# Fitting a helical minibinder to the strands of a tail fiber protein

A surface made of small side chains poses a chemical problem: it offers few large groups for a partner to bury, and it mixes methyl groups with hydroxyls and backbone atoms that are costly to strip of water. The site on this tail fiber protein was of that kind, a set of strands and adjoining loops rich in threonine, alanine and valine. The binder was a 91-residue miniprotein that faced it with two helices.

Target sequence: MADKKITALTDLGAGIAAEDLLHVIDDPSGNPVNKKISVANFFNNVPTYIALDDTVQVVDTTTEAVNVTSSISHINTSIAGGAHAGALADGTNGQIKILTMVADGGNSVVTPANANGFSTITFADVGDTATLIFTGSKWNIISSHSVTVA

Starting binder sequence: SHHNMMMRRMLRRMIRQTKRRIRKIAKQVRQTVALLARMEAEARARGGGKISPADQKKLAPTERELARLKRKLIKADDKLVRLEKMLRRAS

Backbone model:
Amino acid sequence: MADKKITALTDLGAGIAAEDLLHVIDDPSGNPVNKKISVANFFNNVPTYIALDDTVQVVDTTTEAVNVTSSISHINTSIAGGAHAGALADGTNGQIKILTMVADGGNSVVTPANANGFSTITFADVGDTATLIFTGSKWNIISSHSVTVA
Amino acid sequence: SHHNMMMRRMLRRMIRQTKRRIRKIAKQVRQTVALLARMEAEARARGGGKISPADQKKLAPTERELARLKRKLIKADDKLVRLEKMLRRAS
Repeated sequence: MADKKITALTDLGAGIAAEDLLHVIDDPSGNPVNKKISVANFFNNVPTYIALDDTVQVVDTTTEAVNVTSSISHINTSIAGGAHAGALADGTNGQIKILTMVADGGNSVVTPANANGFSTITFADVGDTATLIFTGSKWNIISSHSVTVA
Repeated sequence: SHHNMMMRRMLRRMIRQTKRRIRKIAKQVRQTVALLARMEAEARARGGGKISPADQKKLAPTERELARLKRKLIKADDKLVRLEKMLRRAS
């Protein structure tokens, strides 16, 4: 067993590889055993659902930008009291962003700084939703429901 | 019916025209946002991370132009949404 604290280890940084190893305790409430698992096998064998952080941005003014720090933004133009027009800044490559209209006080027009094959996404009705991925230094729509794209 | 075909054709033309207008306005929005970001960064560099009242005054015309462009975008977008609803209802 290593006597070294995790905080004393050298930081791997962003360069994780599929063959890198994680330490796990198998059967922790029964007969605990230290084991290894590769990063690839951990992600390929997730034993439960995946949940995103439930801290969402509420877009509730007529002018605010849709942020890139939350995985999910709720568009609430009922609180805004009218139509919304806001930017979406570039993300980090690989980043996923989900937008859903939760209350309708007017249309919301979202204009990404860089978009692949479109300029705007409009949320007009409750339940309008778009899922975007930032890749190739542009936002890409990978799924949507009922939004208007221009 | 011949009347319905002509109606749908006119609506599709209007939708294409409105999308072109939206794309033009969106380009102007992006350019104005980028300009404002550069002006803000320069003002913060002069003010030690804060934007001085004098520099805030210099930003104001560009902020007003951005607000104007956003209003135009909302109007053009409202038209596009209405036209697409009309096209769906035209049978």

Nothing was measured in a laboratory: all structures and outcomes were computed. Each design added one mutation to the best design so far and was compared with it.

In the starting model, helix 1 of the binder placed I22 against target A150 and R30 against target A113. Along helix 2, K70 lay on target A85 and hydrogen-bonded to the backbone of target T63, L73 met target V109, and I74 covered target A83 and A85. Farther along, binder D77 touched target V109 and T122 and hydrogen-bonded to the latter, while binder L80 rested on target T148.

## Helix 1 near target T111 and A113

For this binder, R30A was predicted to hinder binding. The arginine had reached from helix 1 to A113, in a loop of the target. With alanine in its place, the binder could not be positioned reliably, so there were no new contacts to interpret. An arginine carries a stretch of hydrocarbon beneath its charged tip, and alanine was probably too short to replace that packing surface. The starting design was retained.

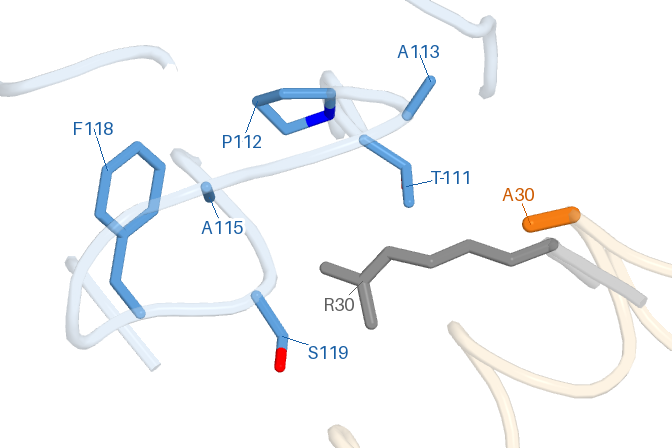
The binder mutation R30A is shown near target T111, P112 and A113, with the old side chain in gray, the new one in orange and target residues in blue. Each close-up shows one of several predicted models, with close polar atoms joined by dashes; the text counts only contacts that most of the models share.

The mutation A26N drew a prediction of weakened binding relative to the starting design. Binder A26, one helical turn from R30, had only grazed target T111, S119 and T120, and the asparagine variant had no dependable placement. Those hydroxyl-bearing neighbors might seem natural partners for an amide, but hydrogen bonds require both room and suitable geometry. One reading was that the helix passed too close to the target here to admit a larger polar group. Alanine stayed.

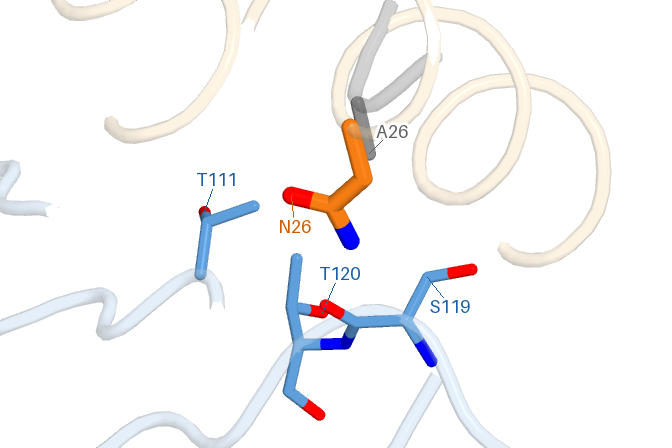
A26N is shown beside target T111, S119 and T120, with the variant laid onto the earlier design's pose.

## Helix 2 near target T122 and T148

The modelled grip of the L80F variant on the target loosened. Binder L80 had lain against T148 on a target strand, whereas the phenylalanine variant yielded no trustworthy arrangement of the complex. Both side chains are hydrophobic, so the difference suggested a requirement of shape: a broad, rigid ring may not have fitted where the branched tip of leucine did. The mutation was dropped.

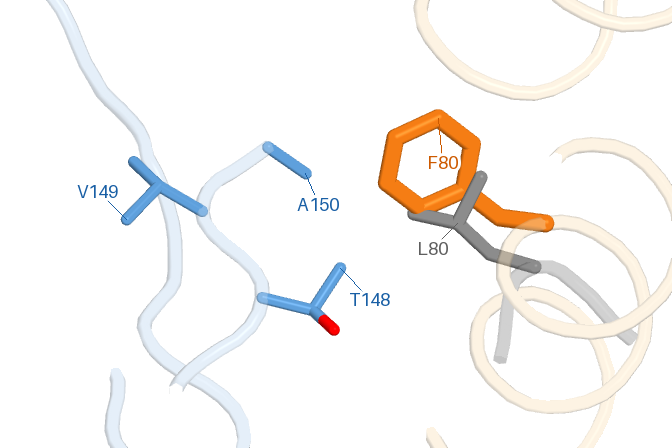
L80F is shown with target T148, V149 and A150.

With A76V included, the binder was expected to outbind the starting design by a wide margin. Neither alanine nor valine at this helix 2 position made a lasting contact with the target. The changes appeared elsewhere: binder K19 gained a hydrogen bond to the backbone of target V149, and binder V81 came to rest on target T122.

The larger side chain may have altered how the helices sat together, and thus how they met the target, although the contacts did not establish a mechanism. A76V was carried forward as the best design so far.

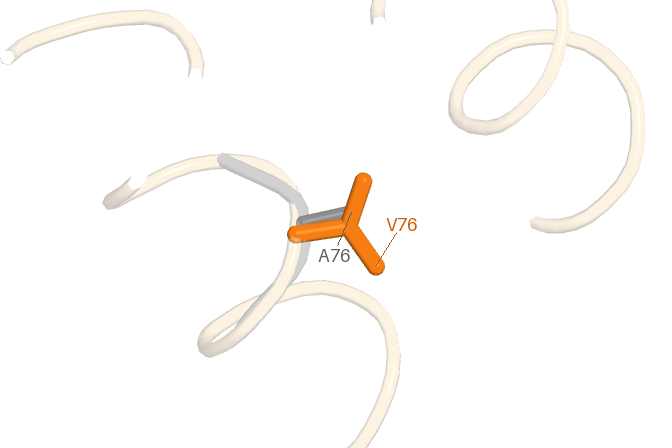
A76V is shown on the binder, with no target residue close enough to be drawn.

After D77F, predicted binding moved sharply downward relative to the A76V design. The binder's aspartate had fitted against target V109 and T122, with a hydrogen bond to the threonine, and its replacement left the position of the binder uncertain. Phenylalanine removed a charge, gave up hydrogen bonding and added considerable bulk all at once. Crowding against the strands was a plausible cause, but this design alone could not separate those effects. It was set aside.

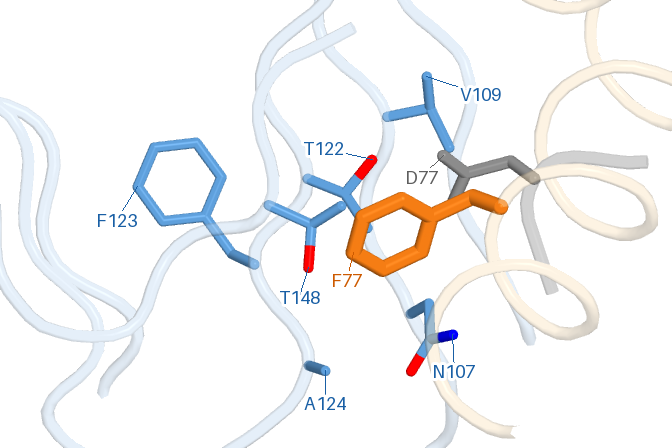
D77F is shown among target N107, V109, T122 and A124, with the variant laid onto the earlier design's pose.

The computed call for L80V was that binding was far down. Leucine had supplied the binder's contact with target T148 at this position, and the valine variant settled into no convincing complex. Valine is shorter and branches next to the backbone, so it may have failed to span the gap, and it is also less favorable in a helix. Together with L80F, the result suggested that hydrophobic character alone was insufficient and that leucine's length and shape mattered. L80 was kept.

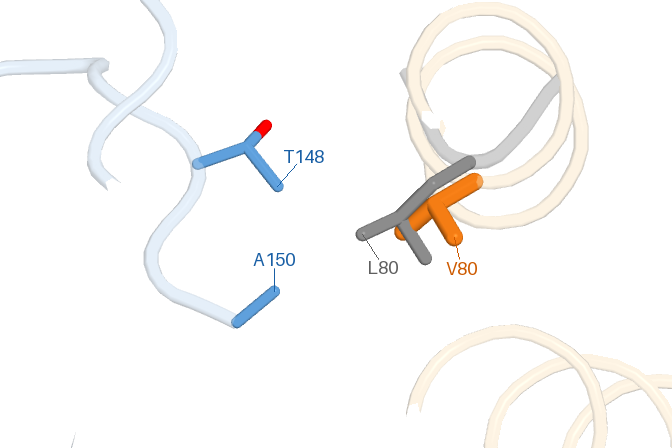
L80V is shown with target T148 and A150.

## Helix 1 between target T120 and A150

For the A76V binder, I22Y was predicted to hinder binding severely. Binder I22 had nestled against target T120 and A150, whose methyl groups are natural partners for an aliphatic side chain. No reliable binding geometry emerged with tyrosine. Its long ring and terminal hydroxyl were probably difficult to accommodate in the space that isoleucine had filled, and the mutation was not carried forward.

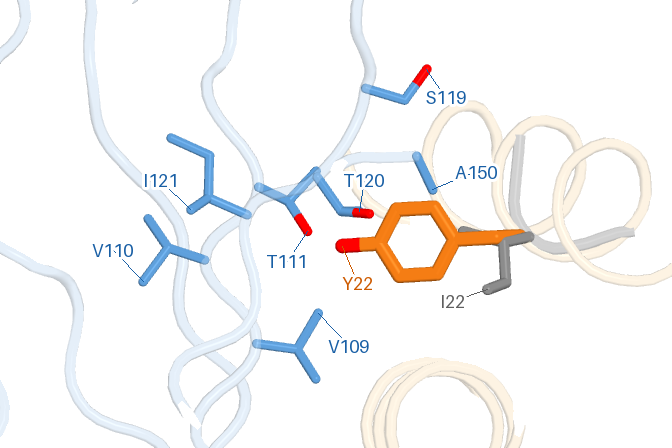
I22Y is shown near target T111, S119, T120 and A150, with the variant laid onto the earlier design's pose.

## Along helix 2 toward target V109

The mutation L59I left predicted binding essentially unchanged relative to the best design so far. Neither leucine nor isoleucine at this binder position held a steady contact with the target. Exchanging the two isomers preserved size and hydrophobicity, and apparently did little to the binding face. With no advantage to adopt, the binder retained L59.

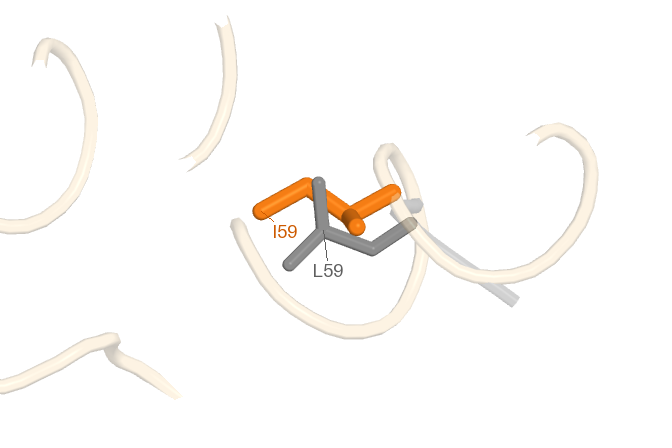
L59I is shown on the binder, with no target residue near enough to appear.

The modelled grip of the D77A variant on the target tightened. Alanine preserved the contact with target V109 but surrendered the aspartate's packing and hydrogen bond at target T122. Around it, binder L73 gained contact with target T120 and binder V81 with target A124, while the bond from binder K19 to the backbone of target V149 disappeared.

Burying a carboxylate carries a large desolvation cost, which a hydrogen bond may not repay. A small, neutral, helix-favoring residue plausibly avoided that cost and let its neighbors settle closer. This also made bulk, more than the lost hydrogen bond, the likelier explanation for D77F. The best design so far became A76V+D77A.

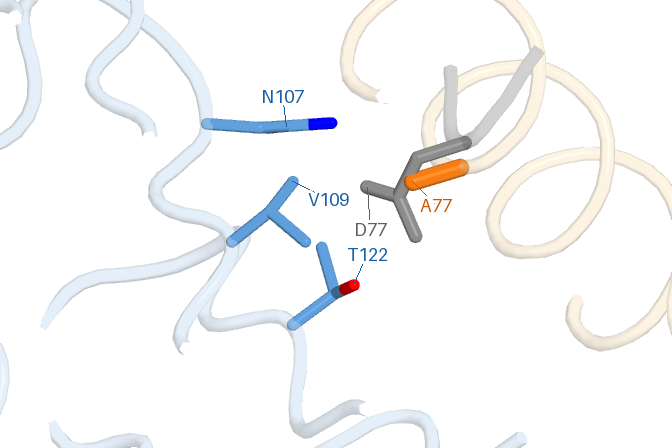
D77A is shown with target N107, V109 and T122.

## The margins at target A150 and D125

With K19L included, the binder was expected to underperform A76V+D77A. In that design, K19 on helix 1 had only brushed target V149 and A150, whereas leucine packed directly against A150. The contacts therefore did not explain the decline. The lysine's charge or its compatibility with water may have mattered more than the added packing, and K19 remained.

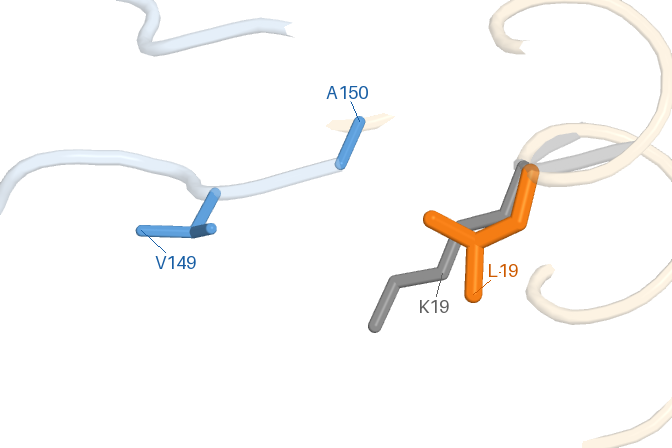
K19L is shown beside target V149 and A150.

After K85R, predicted binding moved neither up nor down to any clear degree. Binder K85, near the end of helix 2, had formed a salt bridge with D125 in a target loop, and arginine formed the same pairing. Both side chains carry a positive charge on a flexible arm, which seemed to make them interchangeable here. The best design so far kept its lysine.

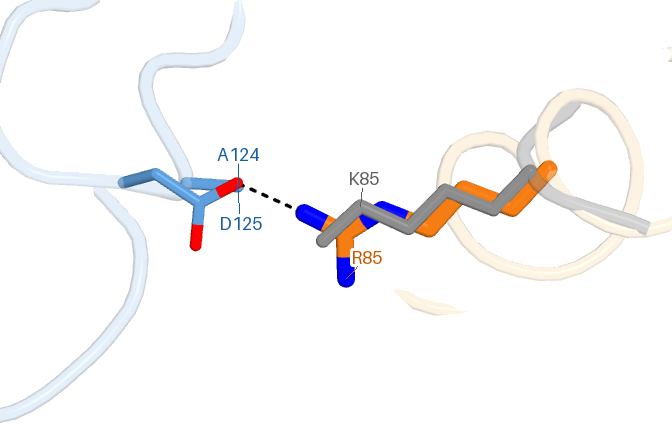
K85R is shown with target A124 and D125.

## Helix 2 across target A85 and A124

The computed call for I74E was that binding was steeply down. Binder I74 had covered target A83, H84 and A85. Glutamate touched the same residues and added a hydrogen bond to the backbone of A85, while binder K70 lost its own bond to that backbone. A similar set of neighbors thus concealed very different chemistry. Placing a carboxylate on a largely nonpolar patch probably cost more than the new bond returned, and the mutation was discarded.

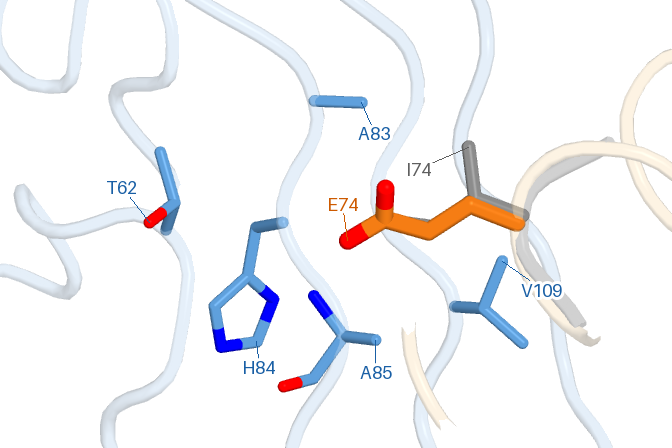
I74E is shown with target A83, H84, A85 and V109.

For this binder, V81T was predicted to hinder binding. Binder V81 had packed among target T122, A124 and T148, and threonine exchanged that packing for a hydrogen bond to T148. The two side chains have nearly the same shape, with a hydroxyl in place of a methyl group, so the comparison pointed to polarity. The target's threonines appeared more useful here as packing surfaces than as hydrogen-bond partners. Valine stayed.

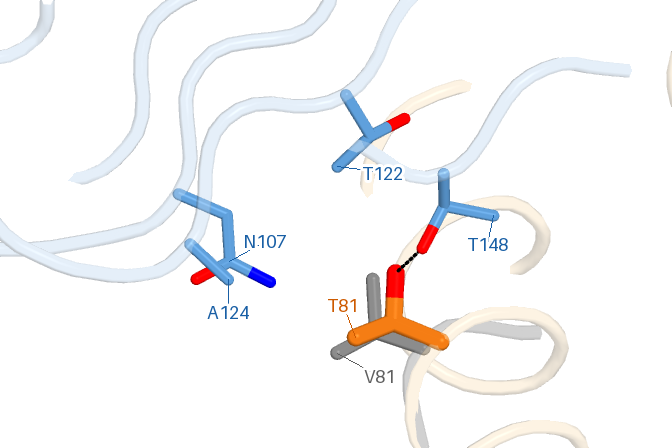
V81T is shown among target N107, T122, A124 and T148.

The mutation I74A brought a prediction of greatly weakened binding relative to the best design so far. Where isoleucine had lain across target A83, H84 and A85, alanine only skimmed target A83, A85 and V109. Binder K70 again lost its hydrogen bond to the backbone of target A85, and new packing between binder D78 and target N107 evidently did not compensate. Since alanine introduced no charge, the two mutations at position 74 together implied a need for both nonpolar character and enough volume to reach the target. I74 was retained.

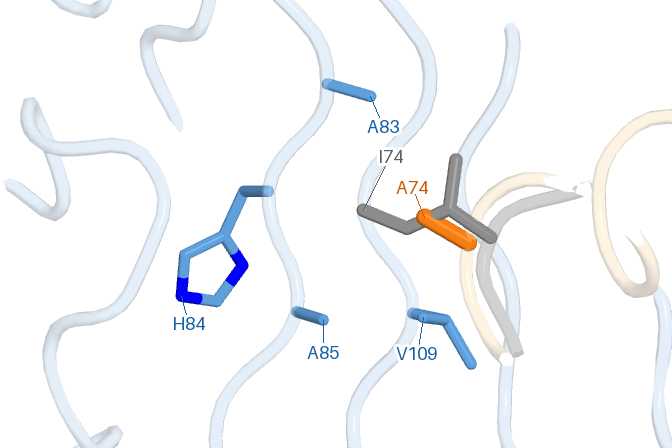
I74A is shown near target A83, H84, A85 and V109.

## The target backbone at T63 and A85

The modelled grip of the K70Q variant neither tightened nor loosened appreciably. Binder K70 had hydrogen-bonded to the backbones of target T63 and A85 while lying against A85. Glutamine kept the packing without those bonds, and on helix 1, binder V29 gained contact with target T111 and binder V33 with target A87. Either the lysine's bonds contributed little or the new packing offset their loss. The mutation was not adopted.

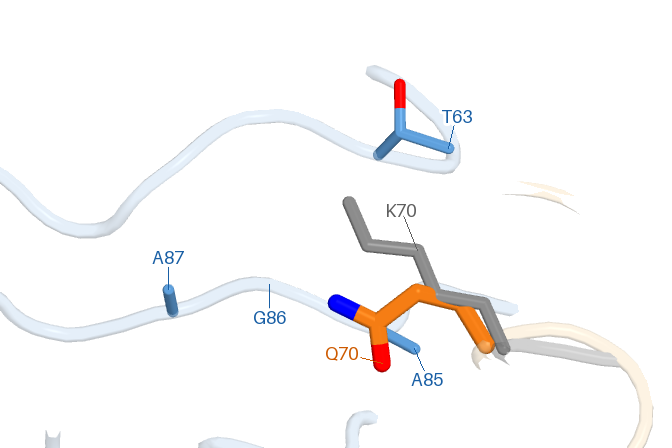
K70Q is shown with target T63, A85, G86 and A87.

With K70G included, the binder was expected to track the best design so far closely. Glycine made none of the lysine's hydrogen bonds and scarcely reached target A85, while binder V29 and V33 again met target T111 and A87, respectively. Even removal of the whole side chain was therefore tolerated. This suggested that the large declines at position 74 arose from replacing the isoleucine itself, and owed little to the accompanying loss of a K70 hydrogen bond. Lysine remained in place.

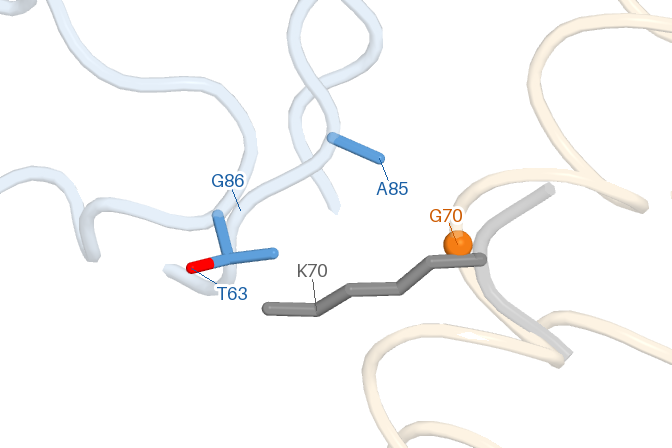
K70G is shown with target T63, A85 and G86.

## The interface as a whole

The best design overall was A76V+D77A. Its predicted binding was far better than that of the starting design, and its interface was modelled with confidence.

Final binder sequence: SHHNMMMRRMLRRMIRQTKRRIRKIAKQVRQTVALLARMEAEARARGGGKISPADQKKLAPTERELARLKRKLIKVADKLVRLEKMLRRAS

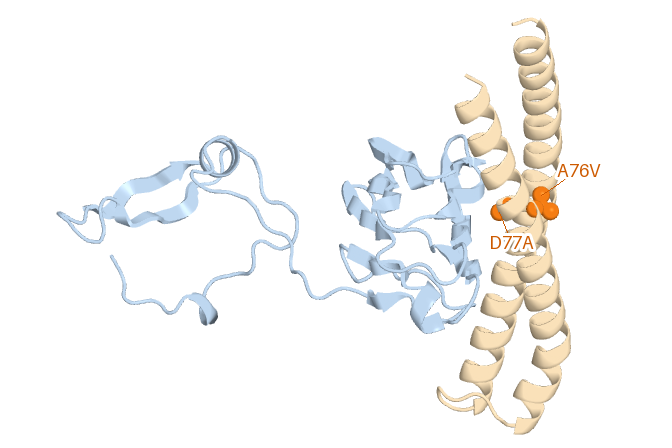
The whole final complex is shown with the target in pale blue, the binder in pale orange and the side chains changed by A76V+D77A as orange spheres.

The predictions favored a closely fitted aliphatic face on the binder. On helix 2, this meant isoleucine at 74 over target A83, H84 and A85, leucine at 80 against target T148, and valine at 81 among target T122, A124 and T148. Between them, position 77 did best as a small, neutral alanine beside target V109, and valine at 76 helped without steadily touching the target. On helix 1, the preferred residues were isoleucine at 22 against target T120 and A150, alanine at 26, the long arginine at 30 against target T111 and A113, and lysine over leucine at 19.

Other positions were more permissive: either lysine or arginine at binder position 85 paired with target D125, and position 70 accepted glutamine or glycine. Binder L73 lay on target V109 and T120, and binder D78 hydrogen-bonded to target N107, but neither was tested by mutation. The predictions argued against aromatic rings at binder positions 22, 77 and 80, against shorter side chains at 30, 74 and 80, and against charged or polar groups at 74, 77 and 81, even when those groups formed hydrogen bonds to the target.